Designing a nanobody against a DUF7660 protein

The target is a DUF7660 domain-containing protein from Pseudomonadota.

Target sequence: MDLEQRLQQVNDEQSFLDFVQTLLDDRRQLQHRDSWQNHSIEDFLDGAQAWAEATGMGATQGLAQASPWRRFAVFLYCGKIYE

Starting nanobody, numbered sequentially along the chain: EVQLVESGGGLVQAGGSLRLFCAASGFTFGLYGMAWLRQAPGKRREWVADIGRHGRTRYADSVKDRFTISRDNAKNTVSLQMNSLKPEDTAIYFCARRSAWLGRSDARYVEGYDYWGQGTQVTVSS

The two are predicted to dock like this:
């Protein structure tokens, strides 16, 4: 199951932890390097935080009623891709 | 209300230069990536260049080394310096804001942008 499919399935603690493992594995694999926009811990956190500020932690993007676990998972995903 | 207003287009001879400007308002500019895209007559809108929140840039191969995208977060502006212009650069140029929605859209595709300006015409004559 790819990273984005795993993200869409997050709704509780276990599915969140499964997503985090998948995100970690994605970072470790060289074939996924070009899909990462942020490459330092600092840029990762900054990207996630900028997304959260721009969208109200995803509220403007349809996540206002989502499980906190899903919102947290999208936050981490934005650490990978939000530039 | 989000607004993007382009300026700086016009008629220029091949080999010449133009600088396009985009004035942004209605949102927190520093939280978004920005881009220039263009549409030639009878063609689909295509990505030209983008710039991340902190200044990281990417360019289409057809404009690399001739065009330079830049942004000024204090003035809420994006610029596109276009040098060594060719007739094939003739198009309407659009400023666009990178969507914060994180579907599987690549920033190099039009689906990755949620707000657009009205465009400015660039015409390069031989």

All structures and shifts in binding described here are computer predictions, not lab measurements.

The first mutant makes the binder changes L31N, R56A and R98N. L31 rests against the target's A50, E53 and A54, while R56 and R98 form salt bridges with its E83. Compared with the starting design, the mutant is predicted to bind far more weakly. It cannot be placed reliably on the target. Losing both a greasy contact and positive charge may be responsible.

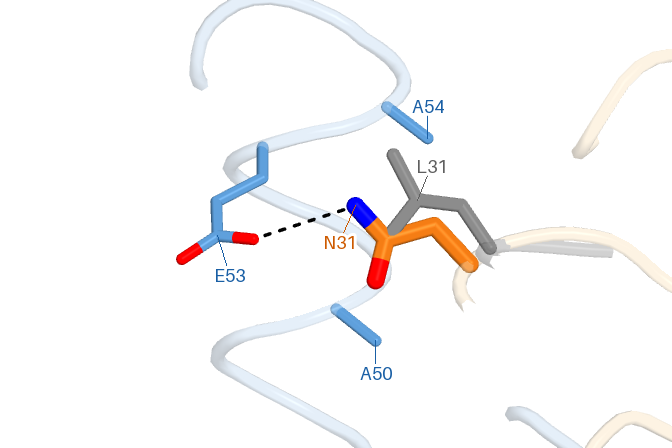
Binder change L31N, with the old side chain gray, the new one orange and target residues A50, E53 and A54 blue. Dashes in these pictures mark polar contacts in a single prediction; some don't hold up in repeat predictions, and the text doesn't count them.

Next come L31M and G33S in CDR1, the first binding loop. L31 lies on the target helix bearing A50 and A54, and G33 grazes the target's E83. With these changes, predicted association deteriorates sharply. No dependable binding position emerges, and the two effects cannot be separated here.

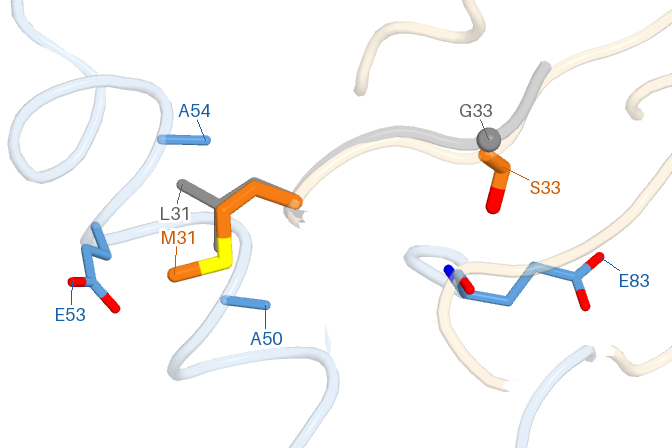
L31M and G33S beside target residues A50, E53, A54 and E83.

L31Y replaces the same leucine, this time with R53K in CDR2. The binder's R53 forms a salt bridge with the target's D46 and lies against its A50, Y82 and E83. What the pair does is greatly reduce predicted binding. The new contacts are uncertain, though tyrosine may be too large for the leucine's spot.

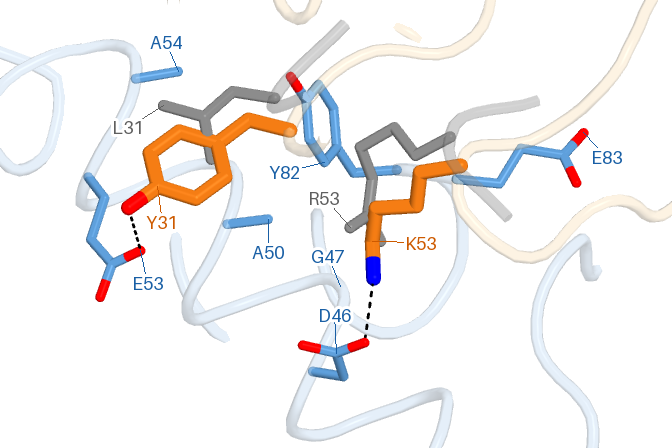
R53K and L31Y with target residues including D46, A50, E53, Y82 and E83.

Another mutant combines R53K with Y32W and W101Q. The binder's Y32 touches the target's A54, and W101, in CDR3, meets the target's Q61. Against the current lead, still the starting design, this mutant is expected to bind much more weakly. With every binding loop altered and no trustworthy arrangement, the cause is unresolved.

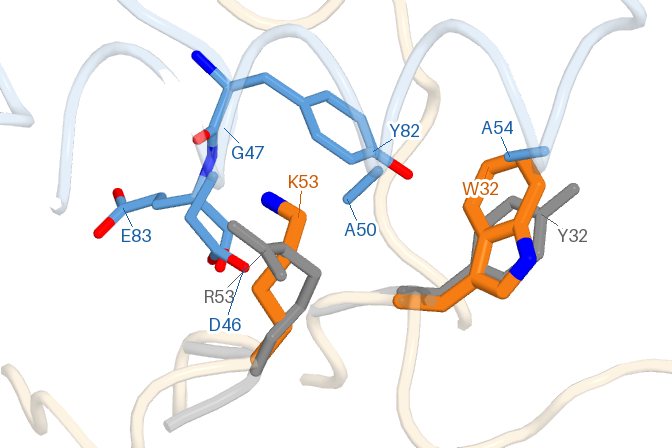
R53K and Y32W, overlaid on the earlier design's pose, near target residues D46, A50, A54 and Y82.

L31F, G52D and R56K follow. L31 covers the target's A50 and A54, while G52 just reaches the target's E83 and R56 pairs with its charge. With this set, modelled association falls steeply. The complex is too uncertain to read, but an aspartate near that glutamate would plausibly be repelled.

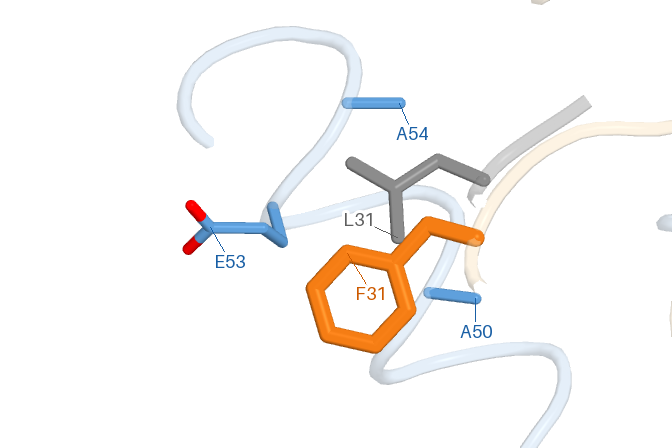
L31F beside target residues A50, E53 and A54.

Next are R53M, H54R and L102Q. R53 and H54 both engage the target's D46, the histidine by a hydrogen bond, and L102 nestles against the target's Y77, C78 and I81. The effect is a large cut in predicted binding. No clear placement results, perhaps because methionine cannot form a salt bridge and glutamine is a poor match for a hydrophobic patch.

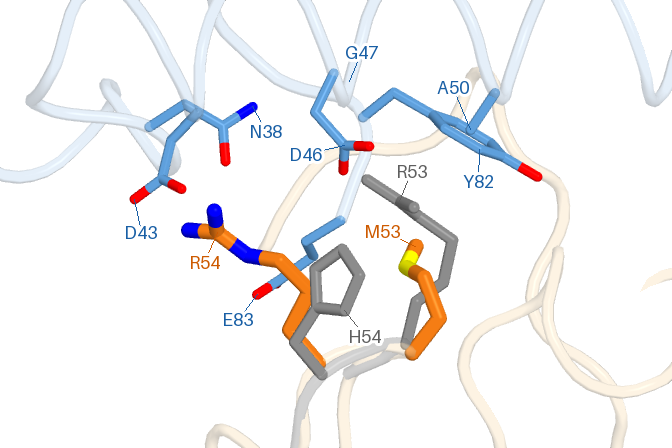
R53M and H54R, overlaid on the earlier design's pose, near target residues D43, D46, A50 and E83.

Now R53K appears alone, swapping the arginine that spans the target's D46, A50, Y82 and E83 for another positive residue. Versus the current lead, the mutant is predicted to bind more weakly. Lysine keeps the same contacts, although the binder's L102 loses touch with the target's C78. The local contacts do not explain the drop, but arginine's flat, broad tip may fit better than lysine's small amine.

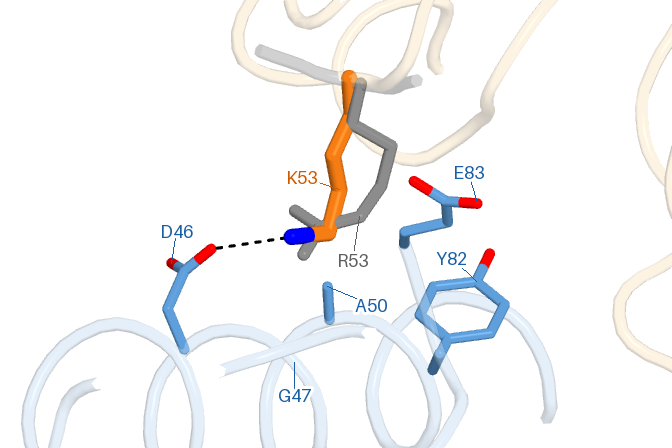
R53K among target residues D46, G47, A50, Y82 and E83.

R53K then joins R98E and R104T in CDR3. R98 pairs with the target's E83, whereas R104 has no consistent partner. With these changes, computed association worsens drastically. The binder finds no convincing position, possibly because R98E puts a negative charge next to an acidic target residue.

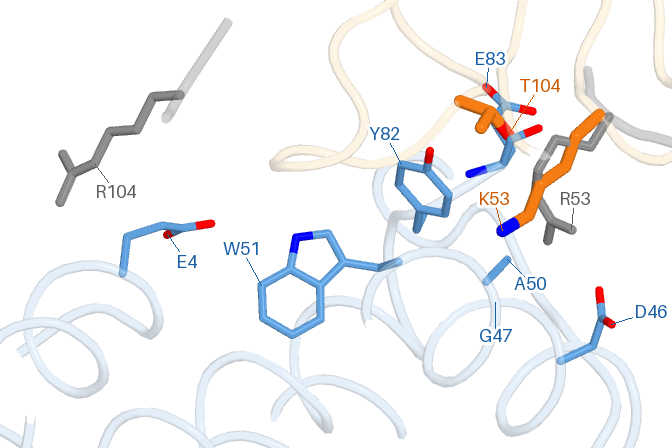
R53K and R104T, overlaid on the earlier design's pose, with target residues including E4, D46, W51 and E83.

L31Y, Y32L and G33H rewrite a stretch of CDR1. L31 and Y32 share the target's A54, and G33 sits at the edge of its E83. Together they lower predicted binding by a wide margin. There are no reliable new contacts to inspect, though bulky rings at binder positions 31 and 33 could crowd the interface.

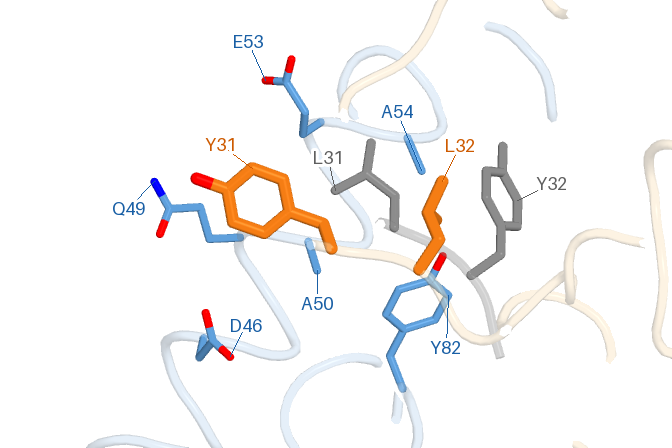
L31Y and Y32L near target residues A50, E53, A54 and Y82.

R53W, on its own, puts a large aromatic ring in place of the arginine paired with the target's D46. Relative to the current lead, predicted binding is far weaker. The mutant has no well-defined position. Tryptophan gives up arginine's charge as well as its shape, which may be why it fares worse than lysine.

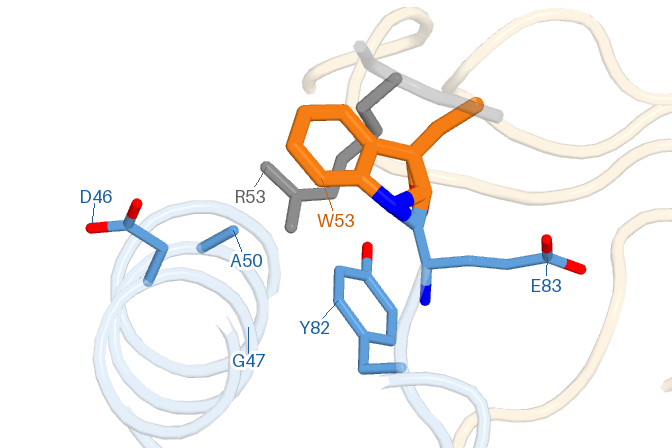
R53W among target residues D46, G47, A50, Y82 and E83.

A100P alters a CDR3 alanine that touches the target's Y82 and makes a backbone hydrogen bond to its W51. With A100P, predicted association improves, and this mutant becomes the current lead. Proline keeps the hydrogen bond and leans on the target's T55 instead of Y82. Its ring may stiffen the loop in a useful shape. The gain comes even though the binder's R98 loses its salt bridge to the target's E83.

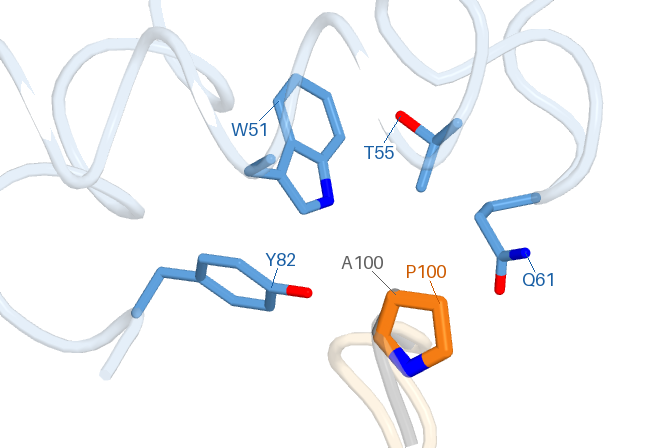
A100P with target residues W51, T55, Q61 and Y82.

Y32F removes the hydroxyl from the binder ring that lies on the target's A54. What it does, basically, is leave predicted binding about where it was, so tyrosine stays. Phenylalanine makes the same contact, suggesting that the ring matters more than the hydroxyl here.

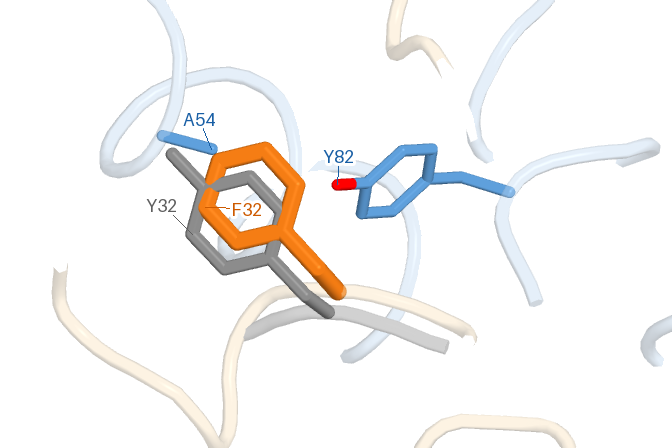
Y32F beside target residues A54 and Y82.

The next mutant carries L31I, P100A and W101Y. L31 sits on the target's A50, E53 and A54, P100 meets its W51 and T55, and W101 touches its Q61. Set against the current lead, it is expected to bind much more weakly. Its placement is unreliable. Undoing the proline probably costs something, and isoleucine's branch near the backbone may fit poorly, but neither is isolated here.

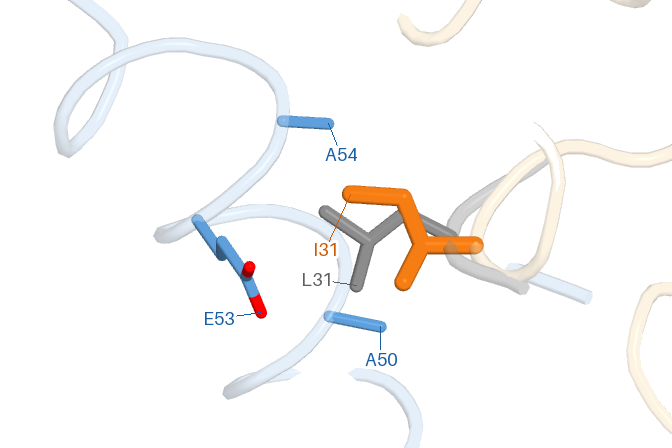
L31I beside target residues A50, E53 and A54.

G30R and G33S give side chains to CDR1 glycines. G30 has no lasting target contact, and G33 only brushes the target's E83. With both, modelled association improves, and they join the current lead. R30 forms a salt bridge with the target's E53, and S33 hydrogen bonds to the backbone of its E83. Elsewhere, the binder's R58 and R98 gain salt bridges to that same E83, and P100 reaches the target's Q61. Better pairing with the acidic surface is a likely explanation. Since serine is accommodated here, L31M looks the likelier cause of the earlier loss with G33S, although the surrounding sequence differs.

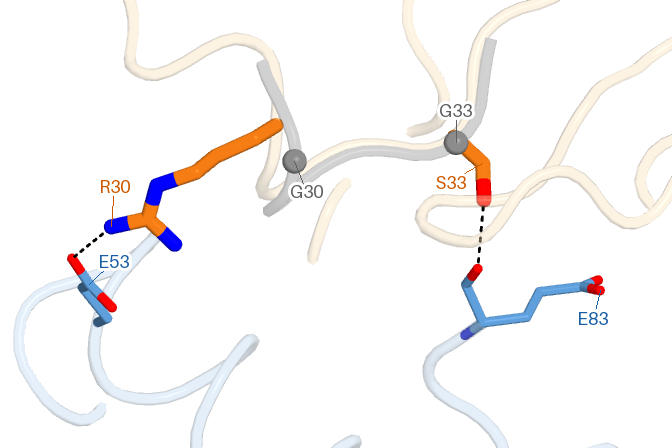
G33S and G30R with target residues E53 and E83.

Next come G52V, L102I and S105I. G52 skims the target's E83, and in the current lead neither L102 nor S105 holds a steady contact. The set boosts predicted binding and is carried forward. V52 presses against the target's E83, and I102 settles onto its V74 and Y77, while I105 has no consistent partner in this mutant. Better filling of space at binder positions 52 and 102 may account for the gain, though no single change can be credited.

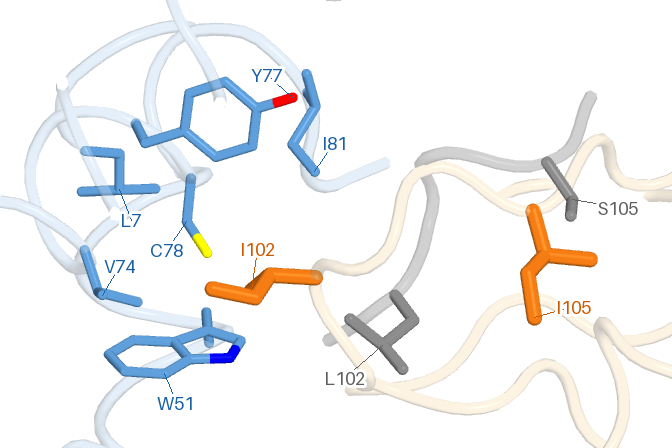
L102I and S105I with target residues including V74, Y77, C78 and I81.

W101G, R104V and A107P all fall in CDR3. W101 now only grazes the target's Q61, R104 lightly meets its I81, and A107 has no regular contact. Versus the current lead, this mutant is predicted to bind more tightly, and it takes over. G101 makes a backbone hydrogen bond to the target's Q61, while V104 and P107 make no lasting contacts. The binder's R98 and P100 come to rest against the target's E83 and Y82, respectively, although the binder's acidic D50 also ends up near that glutamate. Shedding bulk and adding a proline may help the loop seat itself.

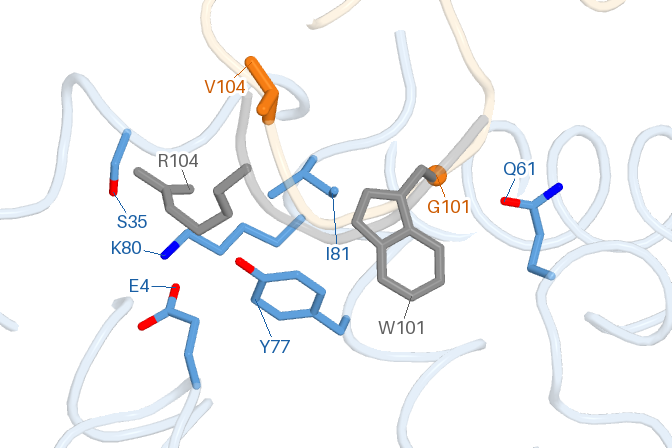
R104V and W101G with target residues including Q61, Y77, K80 and I81.

R30Y, R98I and I102L replace the arginines paired with the target's E53 and E83, along with the isoleucine lying on its V74, Y77 and I81. With these changes, predicted association deteriorates severely, so the current lead stays. Y30 scarcely reaches the target's E53, I98 has no steady contact, and L102 only brushes the target's I81. The binder's S33 and R53 also lose hydrogen bonds to the backbone of the target's E83. New hydrogen bonds from R56 and P100 to the target's Q37 and Q61, and less repulsion at the binder's D50, apparently cannot make up for the lost charge pairing and packing.

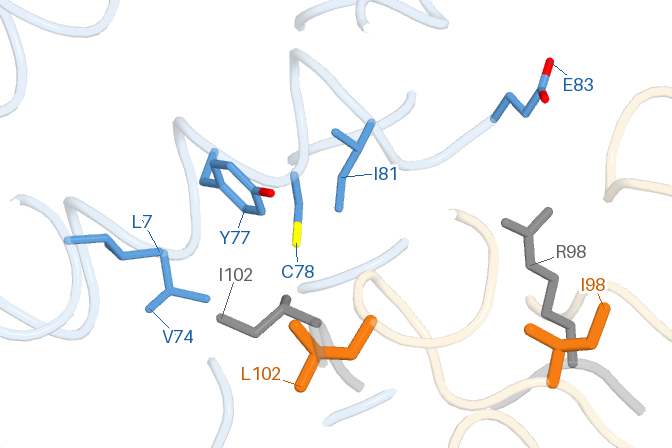
I102L and R98I with target residues including V74, Y77, I81 and E83.

The best design overall carries G30R, G33S, G52V, A100P, W101G, L102I, R104V, S105I and A107P, and is predicted to bind far better than the starting nanobody.

Final sequence: EVQLVESGGGLVQAGGSLRLFCAASGFTFRLYSMAWLRQAPGKRREWVADIVRHGRTRYADSVKDRFTISRDNAKNTVSLQMNSLKPEDTAIYFCARRSPGIGVIDPRYVEGYDYWGQGTQVTVSS

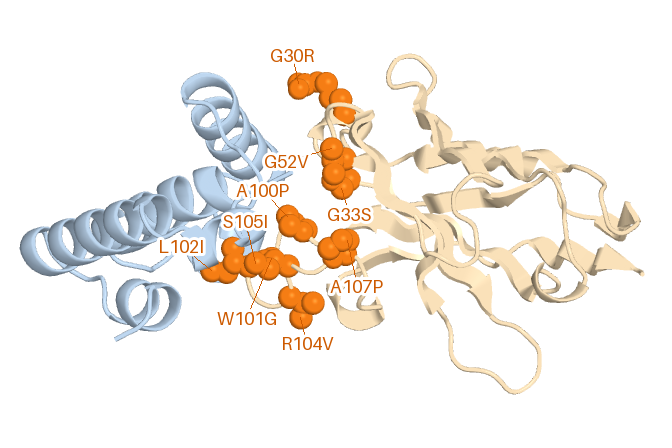
The whole final complex, with the target pale blue, the binder pale orange and side chains that differ from the start as orange spheres.

The predictions favor a binder that meets this target's acidic residues with arginines. In the final design, R30 pairs with the target's E53, R53 with its D46, and R56, R58 and R98 with its E83. The evidence is clearest at binder position 53, where even lysine lowers predicted binding and tryptophan lowers it greatly. The binder's H54 adds a hydrogen bond to the target's D46, and compact side chains at S33 and V52 close in around the target's E83.

For the nonpolar surfaces, the predictions favor leucine at binder position 31 against the target's A50 and A54, with tyrosine or phenylalanine beside it at 32. In CDR3 they favor proline at 100 and, on the evidence of combined changes, glycine at 101 and isoleucine at 102. That isoleucine covers the target's V74, Y77 and I81, and the binder's I105 also reaches the target's I81 in the final design.

The predictions argue against removing the interface arginines, adding negative charge near the target's E83, replacing the binder's L31 and putting a polar residue at binder position 102. Apart from the binder's R53, these cautions rest on mutants with several changes at once, so they are less certain.